# Reshaping a nanobody against ribose-5-phosphate isomerase B

Our target was ribose-5-phosphate isomerase B, an enzyme that interconverts ribose 5-phosphate and ribulose 5-phosphate. The site centred on a helix and the glycine-rich loop following it.

The target sequence: MKIAMACDHGGFHLKEHIKKYLEDKGIEVVDHGTYSEDSVDYPDYAAKLCEDITSGASGAQKGILICGTGIGISIAANKCKGIRAALCGDVFSAKMSREHNNANVLCMGERVLGVGLAEMITDAWLETEFAGGRHERRVNKIMDLEAK

The starting nanobody: QVQLVESGGGLVQTGGSLRLSCAASGRSISDFTMGWFRQAPGKEREFVSSIGRKGLTAFYANSVKGRFTISRDNAKNTVYLQMNSLKAEDTAVYYCAAKSKRIVPFQEESYIDYWGQGTQVTVSS

Structure prediction before any mutation:
Amino acid sequence: MKIAMACDHGGFHLKEHIKKYLEDKGIEVVDHGTYSEDSVDYPDYAAKLCEDITSGASGAQKGILICGTGIGISIAANKCKGIRAALCGDVFSAKMSREHNNANVLCMGERVLGVGLAEMITDAWLETEFAGGRHERRVNKIMDLEAK
Amino acid sequence: QVQLVESGGGLVQTGGSLRLSCAASGRSISDFTMGWFRQAPGKEREFVSSIGRKGLTAFYANSVKGRFTISRDNAKNTVYLQMNSLKAEDTAVYYCAAKSKRIVPFQEESYIDYWGQGTQVTVSS
């Protein structure tokens, strides 16, 4: 399994923590930065990760984006054609975003989540499969909004 | 509809450099993930490098990371592979590839829409 990751400076420490957590579990991480606490613009990092996923350049099909609250980076990611980004603050939302919404990007806020909860959210999100069925019809309607 | 033509291959000594070009015609490469594969004699074709549609992200096989650099110039409809510190193991036919389908991995040849004819790179000691 290969997972793309990116963050702005406000999500840097949580991104490094989750990256290490995933690598310790044998998951390959494609890290698009940022790589320090120096101030950066989160839409640039959303765009890098989203291009990787939509292009298939690294082969990663899912990604994780982190900023201070997760909100801004989730808004930016959802402007990228083909992306369904879900900002998750709890394990139930993480599970449902995969099972019902087929989210391909998880967003989290470093100022919102403790590292333990972030690990639990990440685990639930990565291990949950899309249910399909009537949910696929609704996801297709979401994607149709991009064409308009 | 898309034709890809590689150039820049040749014979080079170990430690040397080559720059491959892939000129596209028919459609803009801005619609495609672009990249390079290679095939050594008697071996399966393998992924070398890929680059996203806007050039924001690039990815490399572990065997070439740090030595090869992929780039694209959408205005010239051309993709490049700069190959530095060449080794005998880099000897192969290098193929340019284009993929339009979203989300699926570039590394899986079944998703590639268009292939170039290939250009030979030979690294001698």

Numbering runs sequentially along each chain, not by an antibody scheme. Every structure and outcome here was predicted, with no measurement behind it.

At the start, the binder's CDR2 loop lay against the helix around target E51, while CDR3 followed the target's backbone from T54 to G59. In each round, a script altered the best design so far, which we'll call the template.

## Round 1: L56A

We began with L56A. This CDR2 leucine rested against target A47 and E51, and its backbone hydrogen-bonded to E51. With alanine there, predicted engagement was greatly impaired.

No reliable pose emerged. Plausibly, a methyl group was too small to cover that patch of helix.

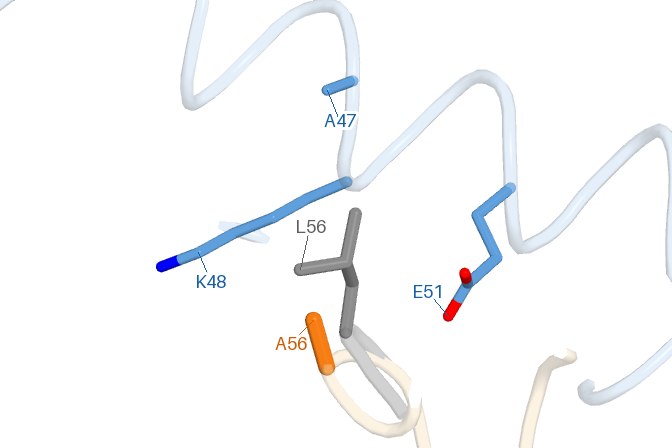
L56A overlaid on the template's pose, with the old side chain gray, the new one orange, and target A47, K48 and E51 blue. Throughout, dashed lines are the polar contacts of just the one model drawn; the discussion ignores those that don't recur across predictions.

## Round 2: L56Y

L56Y put an aromatic ring in place of the same leucine, beside target A47 and E51. In the predictions, it fell far behind the template.

Again the pose was uncertain. With both a smaller and a larger residue losing, leucine's particular shape probably mattered.

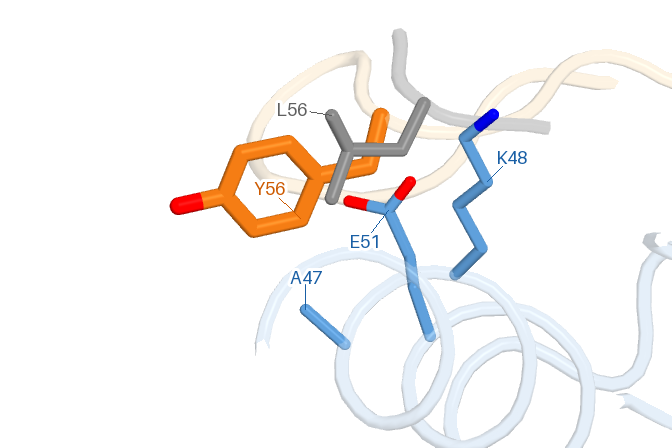
L56Y beside target A47, K48 and E51.

## Round 3: I103E

I103E took us to CDR3, where the isoleucine touched target I53 and T54 and shared a backbone-to-backbone hydrogen bond with T54. The change gave a much tighter predicted binder, which became the template.

Glutamate kept that bond, lost the packing, and bonded through its backbone to target Q61. The loop may have settled more favorably, though the contacts showed no role for the charge itself.

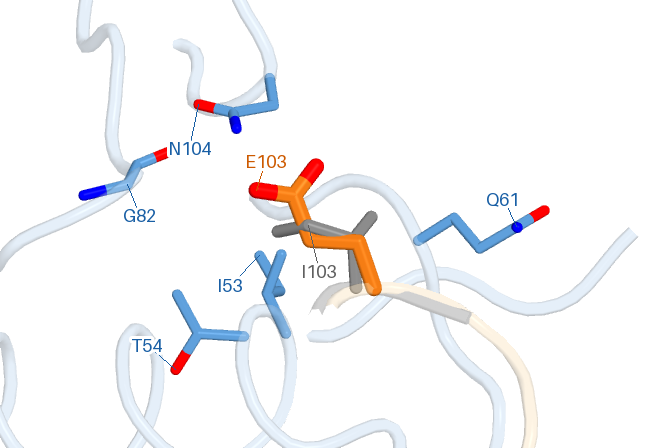
I103E among target I53, T54, Q61 and G82.

## Round 4: K54R+T57A+Q107A

Next came K54R+T57A+Q107A. Binder K54 and T57 had bonded through their backbones to target E51, with T57 also touching target D52, while binder Q107 bonded to the target's A57 backbone. The thing to know is that this set greatly weakened the modelled interaction.

The bonds to E51 survived and CDR2 even gained contacts, but binder A107 held nothing steadily. Losing glutamine's amide was a possible cause, though no change was tested alone.

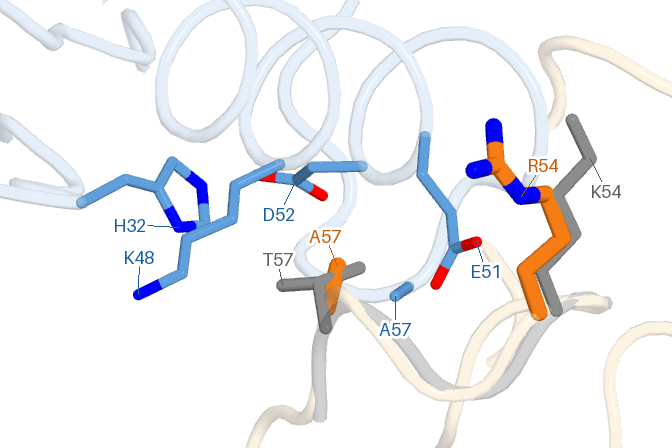
T57A and K54R near target H32, K48, E51 and D52.

## Round 5: R102Y+E103G+V104I

R102Y+E103G+V104I rewrote a stretch of CDR3. Binder R102 had grazed target T54 and K81, and binder V104 had grazed target S55, G56 and Q61. Between them, E103 made its backbone bonds to target T54 and Q61. On taking these changes, the binder was expected to engage far less well.

The tyrosine packed against target T54, K81 and G82, and glycine kept the backbone bonds. Elsewhere, binder T57 gained contacts, but T33 and S50 lost their bonds to target S55 and A57. Perhaps local gains came at the price of poorer seating overall.

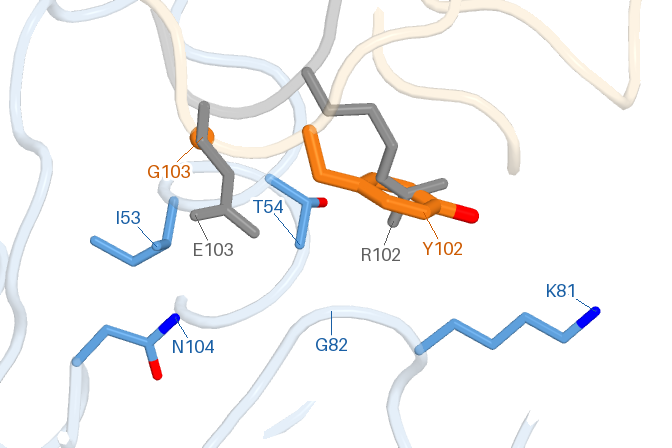
E103G and R102Y near target I53, T54, K81 and G82.

## Round 6: R53G+L56M+Q107H

R53G+L56M+Q107H replaced an arginine brushing target E51, the leucine on target A47 and E51, and the glutamine bonded to target A57. The set underperformed the template by a wide computed margin.

The binder could not be placed with confidence. The earlier rounds made the leucine's loss a suspect, without clearing the other changes.

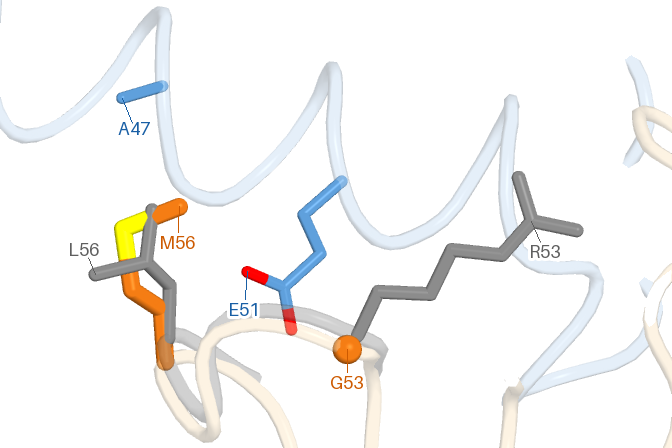
L56M and R53G with target A47 and E51.

## Round 7: V104Y

V104Y enlarged a valine that only skimmed target S55, G56 and Q61. The prediction was a much looser binder.

Tyrosine still only skimmed target S55 and G56. Its bulk bought no packing, but the contacts did not explain so large a loss.

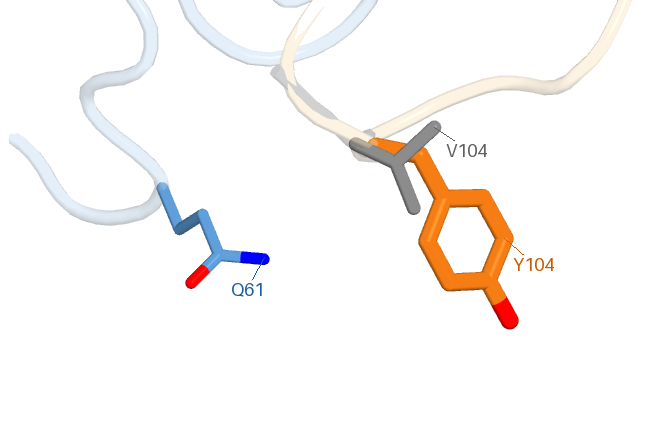
V104Y beside target Q61.

## Round 8: F59M

F59M changed the CDR2 phenylalanine lying across target V30, A57 and S58. The key result was a sharply weakened interaction in the model.

There was no dependable pose to inspect. A flexible methionine probably could not replace the broad, rigid face of the ring.

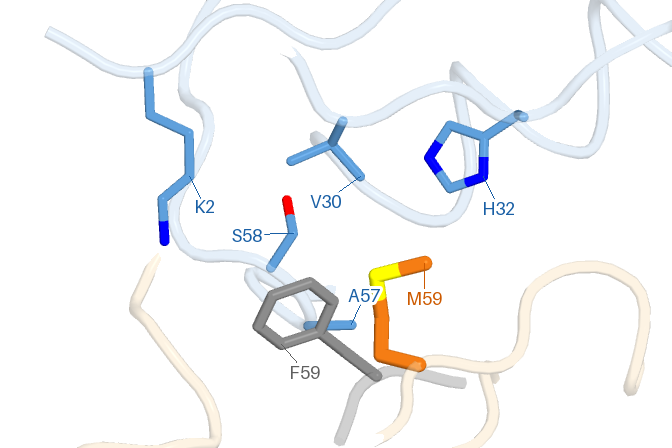
F59M among target V30, H32, A57 and S58.

## Round 9: L56T+F59Y+V104I

L56T+F59Y+V104I revisited the leucine on target A47 and E51, the phenylalanine on target V30, A57 and S58, and the valine near target G56. With these changes, computed engagement suffered badly.

The pose was unresolved. Hydroxyl groups may have been unwelcome at hydrophobic packing positions, but we could not separate the effects.

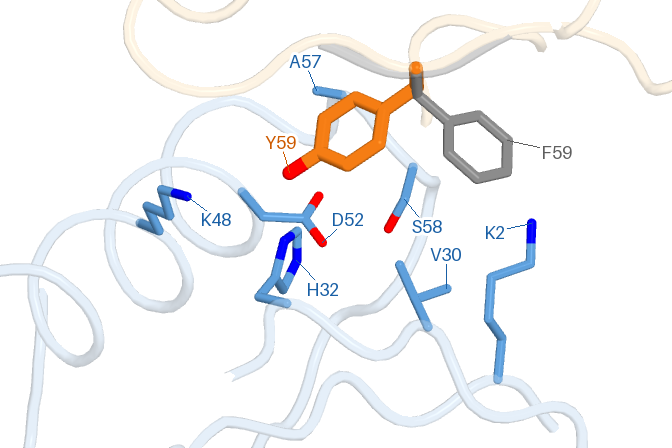
F59Y overlaid on the template's pose, near target V30, H32, D52, A57 and S58.

## Round 10: S50T+G55R+R102Y

Then came S50T+G55R+R102Y. Binder S50 had touched target A57 and bonded to its backbone. The glycine lightly met target E51, as the arginine did target T54 and K81. The set's predicted standing was far below the template's.

No trustworthy pose came back. Extra bulk at binder position 50 or 55 might have crowded the interface.

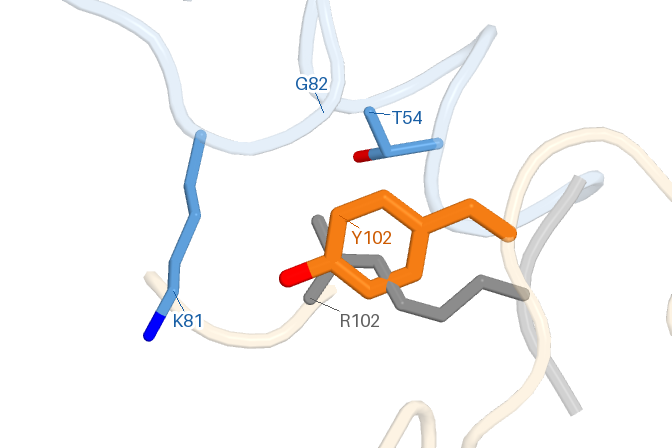
R102Y near target T54, K81 and G82.

## Round 11: R53F

R53F replaced the CDR2 arginine that made only glancing contact with target E51. It yielded a tighter predicted binder and joined I103E in the template.

The ring settled against target T54 and S55. It likely helped by turning a nearly idle position into a packing surface at the helix's end.

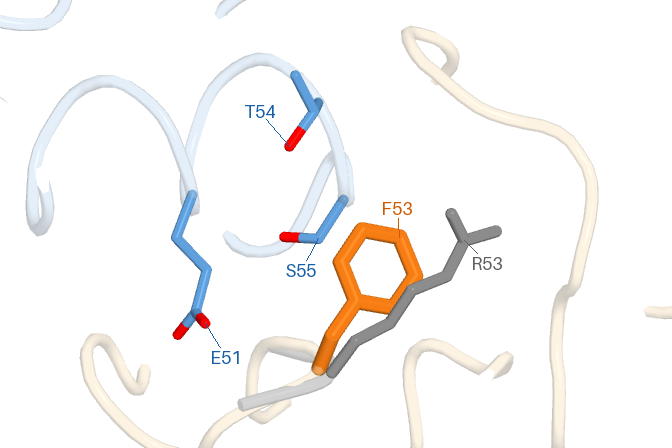
R53F beside target E51, T54 and S55.

## Round 12: G52K+F53A+R102G

G52K+F53A+R102G took that ring off target T54 and S55. It also changed a glycine brushing target E51, S55 and A57, and an arginine brushing target T54. What mattered was that the modelled interaction became much weaker.

The binder's placement was uncertain. Lysine may not have fitted where glycine sat, and losing the ring or making CDR3 more flexible could have added to the cost.

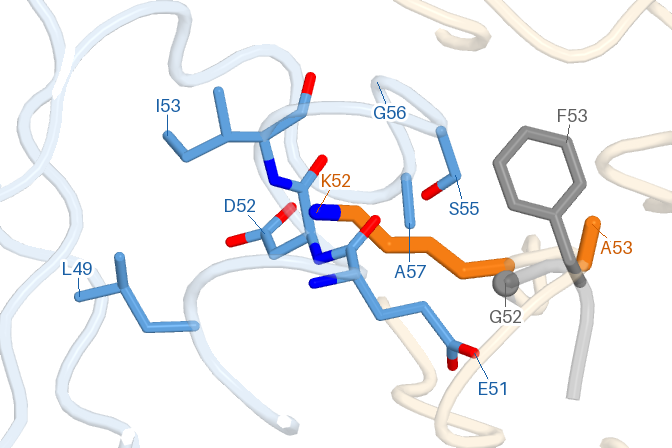
F53A and G52K overlaid on the template's pose, near target E51, D52, S55 and A57.

## Round 13: G55R

G55R now came alone, at the glycine just touching target E51. Once the binder carried it, expected engagement dropped steeply.

No convincing pose was found. This turn probably needed glycine's small size or backbone freedom, even though arginine could in principle pair with the nearby glutamate.

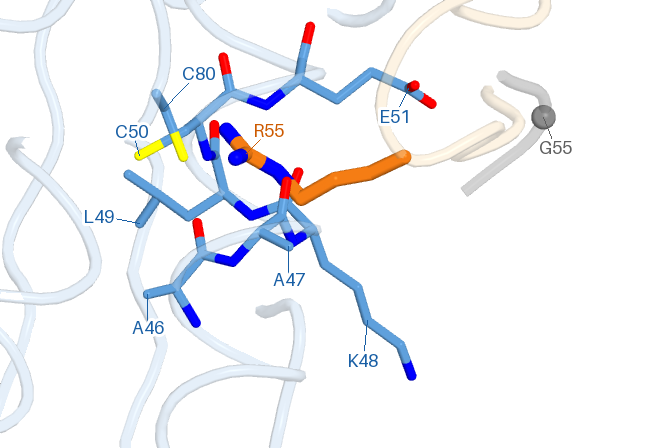
G55R overlaid on the template's pose, near target A47, K48, C50 and E51.

## Round 14: L56Q+F106Y+Q107N

L56Q+F106Y+Q107N altered the leucine on target A47 and E51, a phenylalanine sharing a backbone bond with target G56, and the glutamine now bonded to the backbone of target A57 and G59. Computationally, it trailed the template by a long way.

The pose shifted. The bonds to target E51 and G56 persisted, but position 56 left target A47, binder F59 left target V30, and binder N107 found no lasting partner. Asparagine may have been too short, and glutamine too polar to replace leucine.

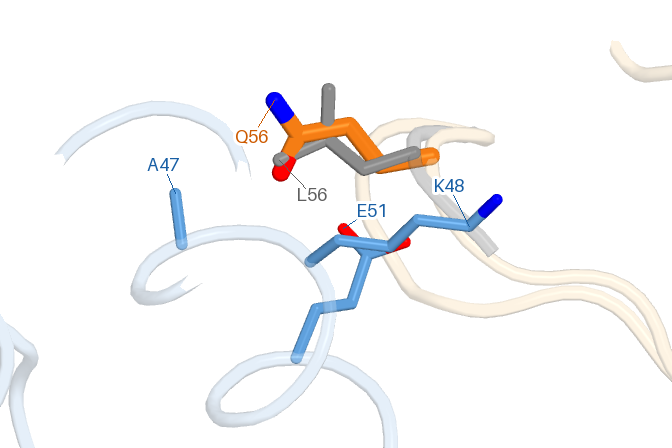
L56Q beside target A47, K48 and E51.

## Round 15: F106S

F106S shrank the residue whose backbone bonded to target G56. The binder was predicted to be far looser.

Serine kept that bond and added others to the backbone of target G56 and A57, while binder Q107 gained one to target S58. So the contacts did not explain the loss. Perhaps the ring had supported CDR3's own shape.

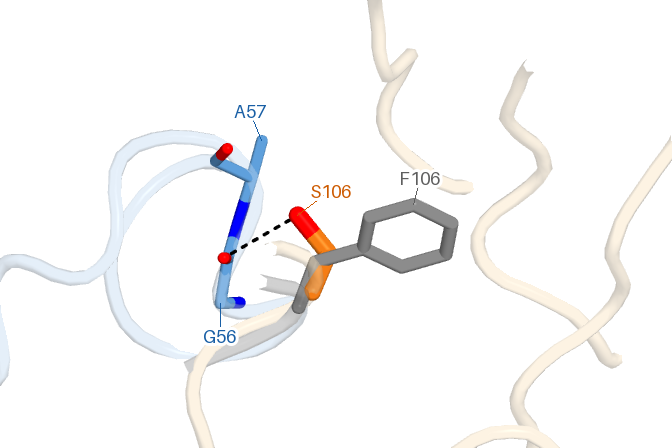
F106S with target G56 and A57.

## Round 16: K54S+T57V+E103F

In K54S+T57V+E103F, the lysine and threonine had bonded through their backbones to target E51, the threonine also touching target E51 and D52. The glutamate had rested on target T54, its backbone bonded to T54 and Q61. The point to note is that the set strengthened the predicted interaction, and it was kept.

Serine added a side-chain bond to target E51. Valine lost its backbone bond but reached target H32, while phenylalanine extended its position's packing to target I53 and G82. Binder F53 also gained packing and a backbone bond with target E51. Any of these might have contributed.

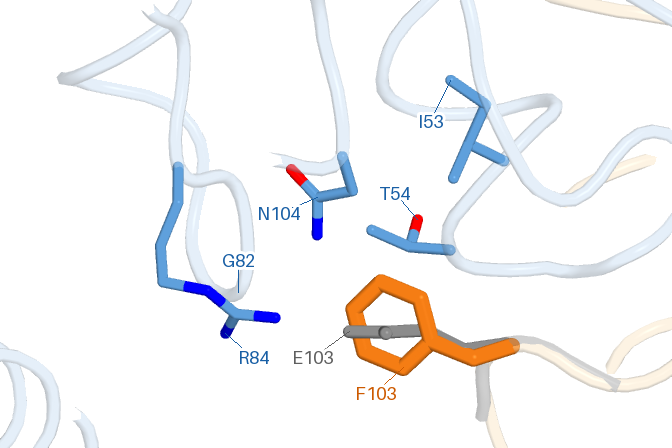
E103F among target I53, T54, G82 and R84.

## The resulting design

The best design carried R53F+K54S+T57V+I103F relative to the start. It was predicted to bind far better, with a confidently modelled interface.

Its sequence: QVQLVESGGGLVQTGGSLRLSCAASGRSISDFTMGWFRQAPGKEREFVSSIGFSGLVAFYANSVKGRFTISRDNAKNTVYLQMNSLKAEDTAVYYCAAKSKRFVPFQEESYIDYWGQGTQVTVSS

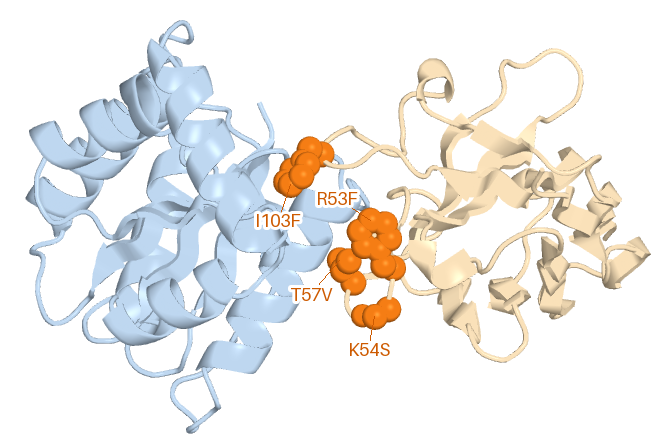
The whole final complex, with the target pale blue, the binder pale orange, and side chains that differ from the start as orange spheres.

## What this target wants

Along the helix, the predictions favored a CDR2 turn offering backbone hydrogen bonds to target E51, with glycine at binder position 55, leucine at 56, and phenylalanines at 53 and 59 for packing. Serine at 54, valine at 57 and phenylalanine at 103 were favored as a group. Position 103 accepted quite different side chains while keeping its backbone bond to target T54.

From the helix's end into the loop, the favored designs met exposed target backbone with the polar side chains of binder T33, S50, K99 and Q107, and they retained binder V104 and F106.

The predictions argued against replacing the binder's L56 or F59, adding bulk at 55 or 104, or shrinking 106. Less directly, they discouraged enlarging G52 or shortening Q107. Extra hydrogen bonds alone did not guarantee better predicted binding.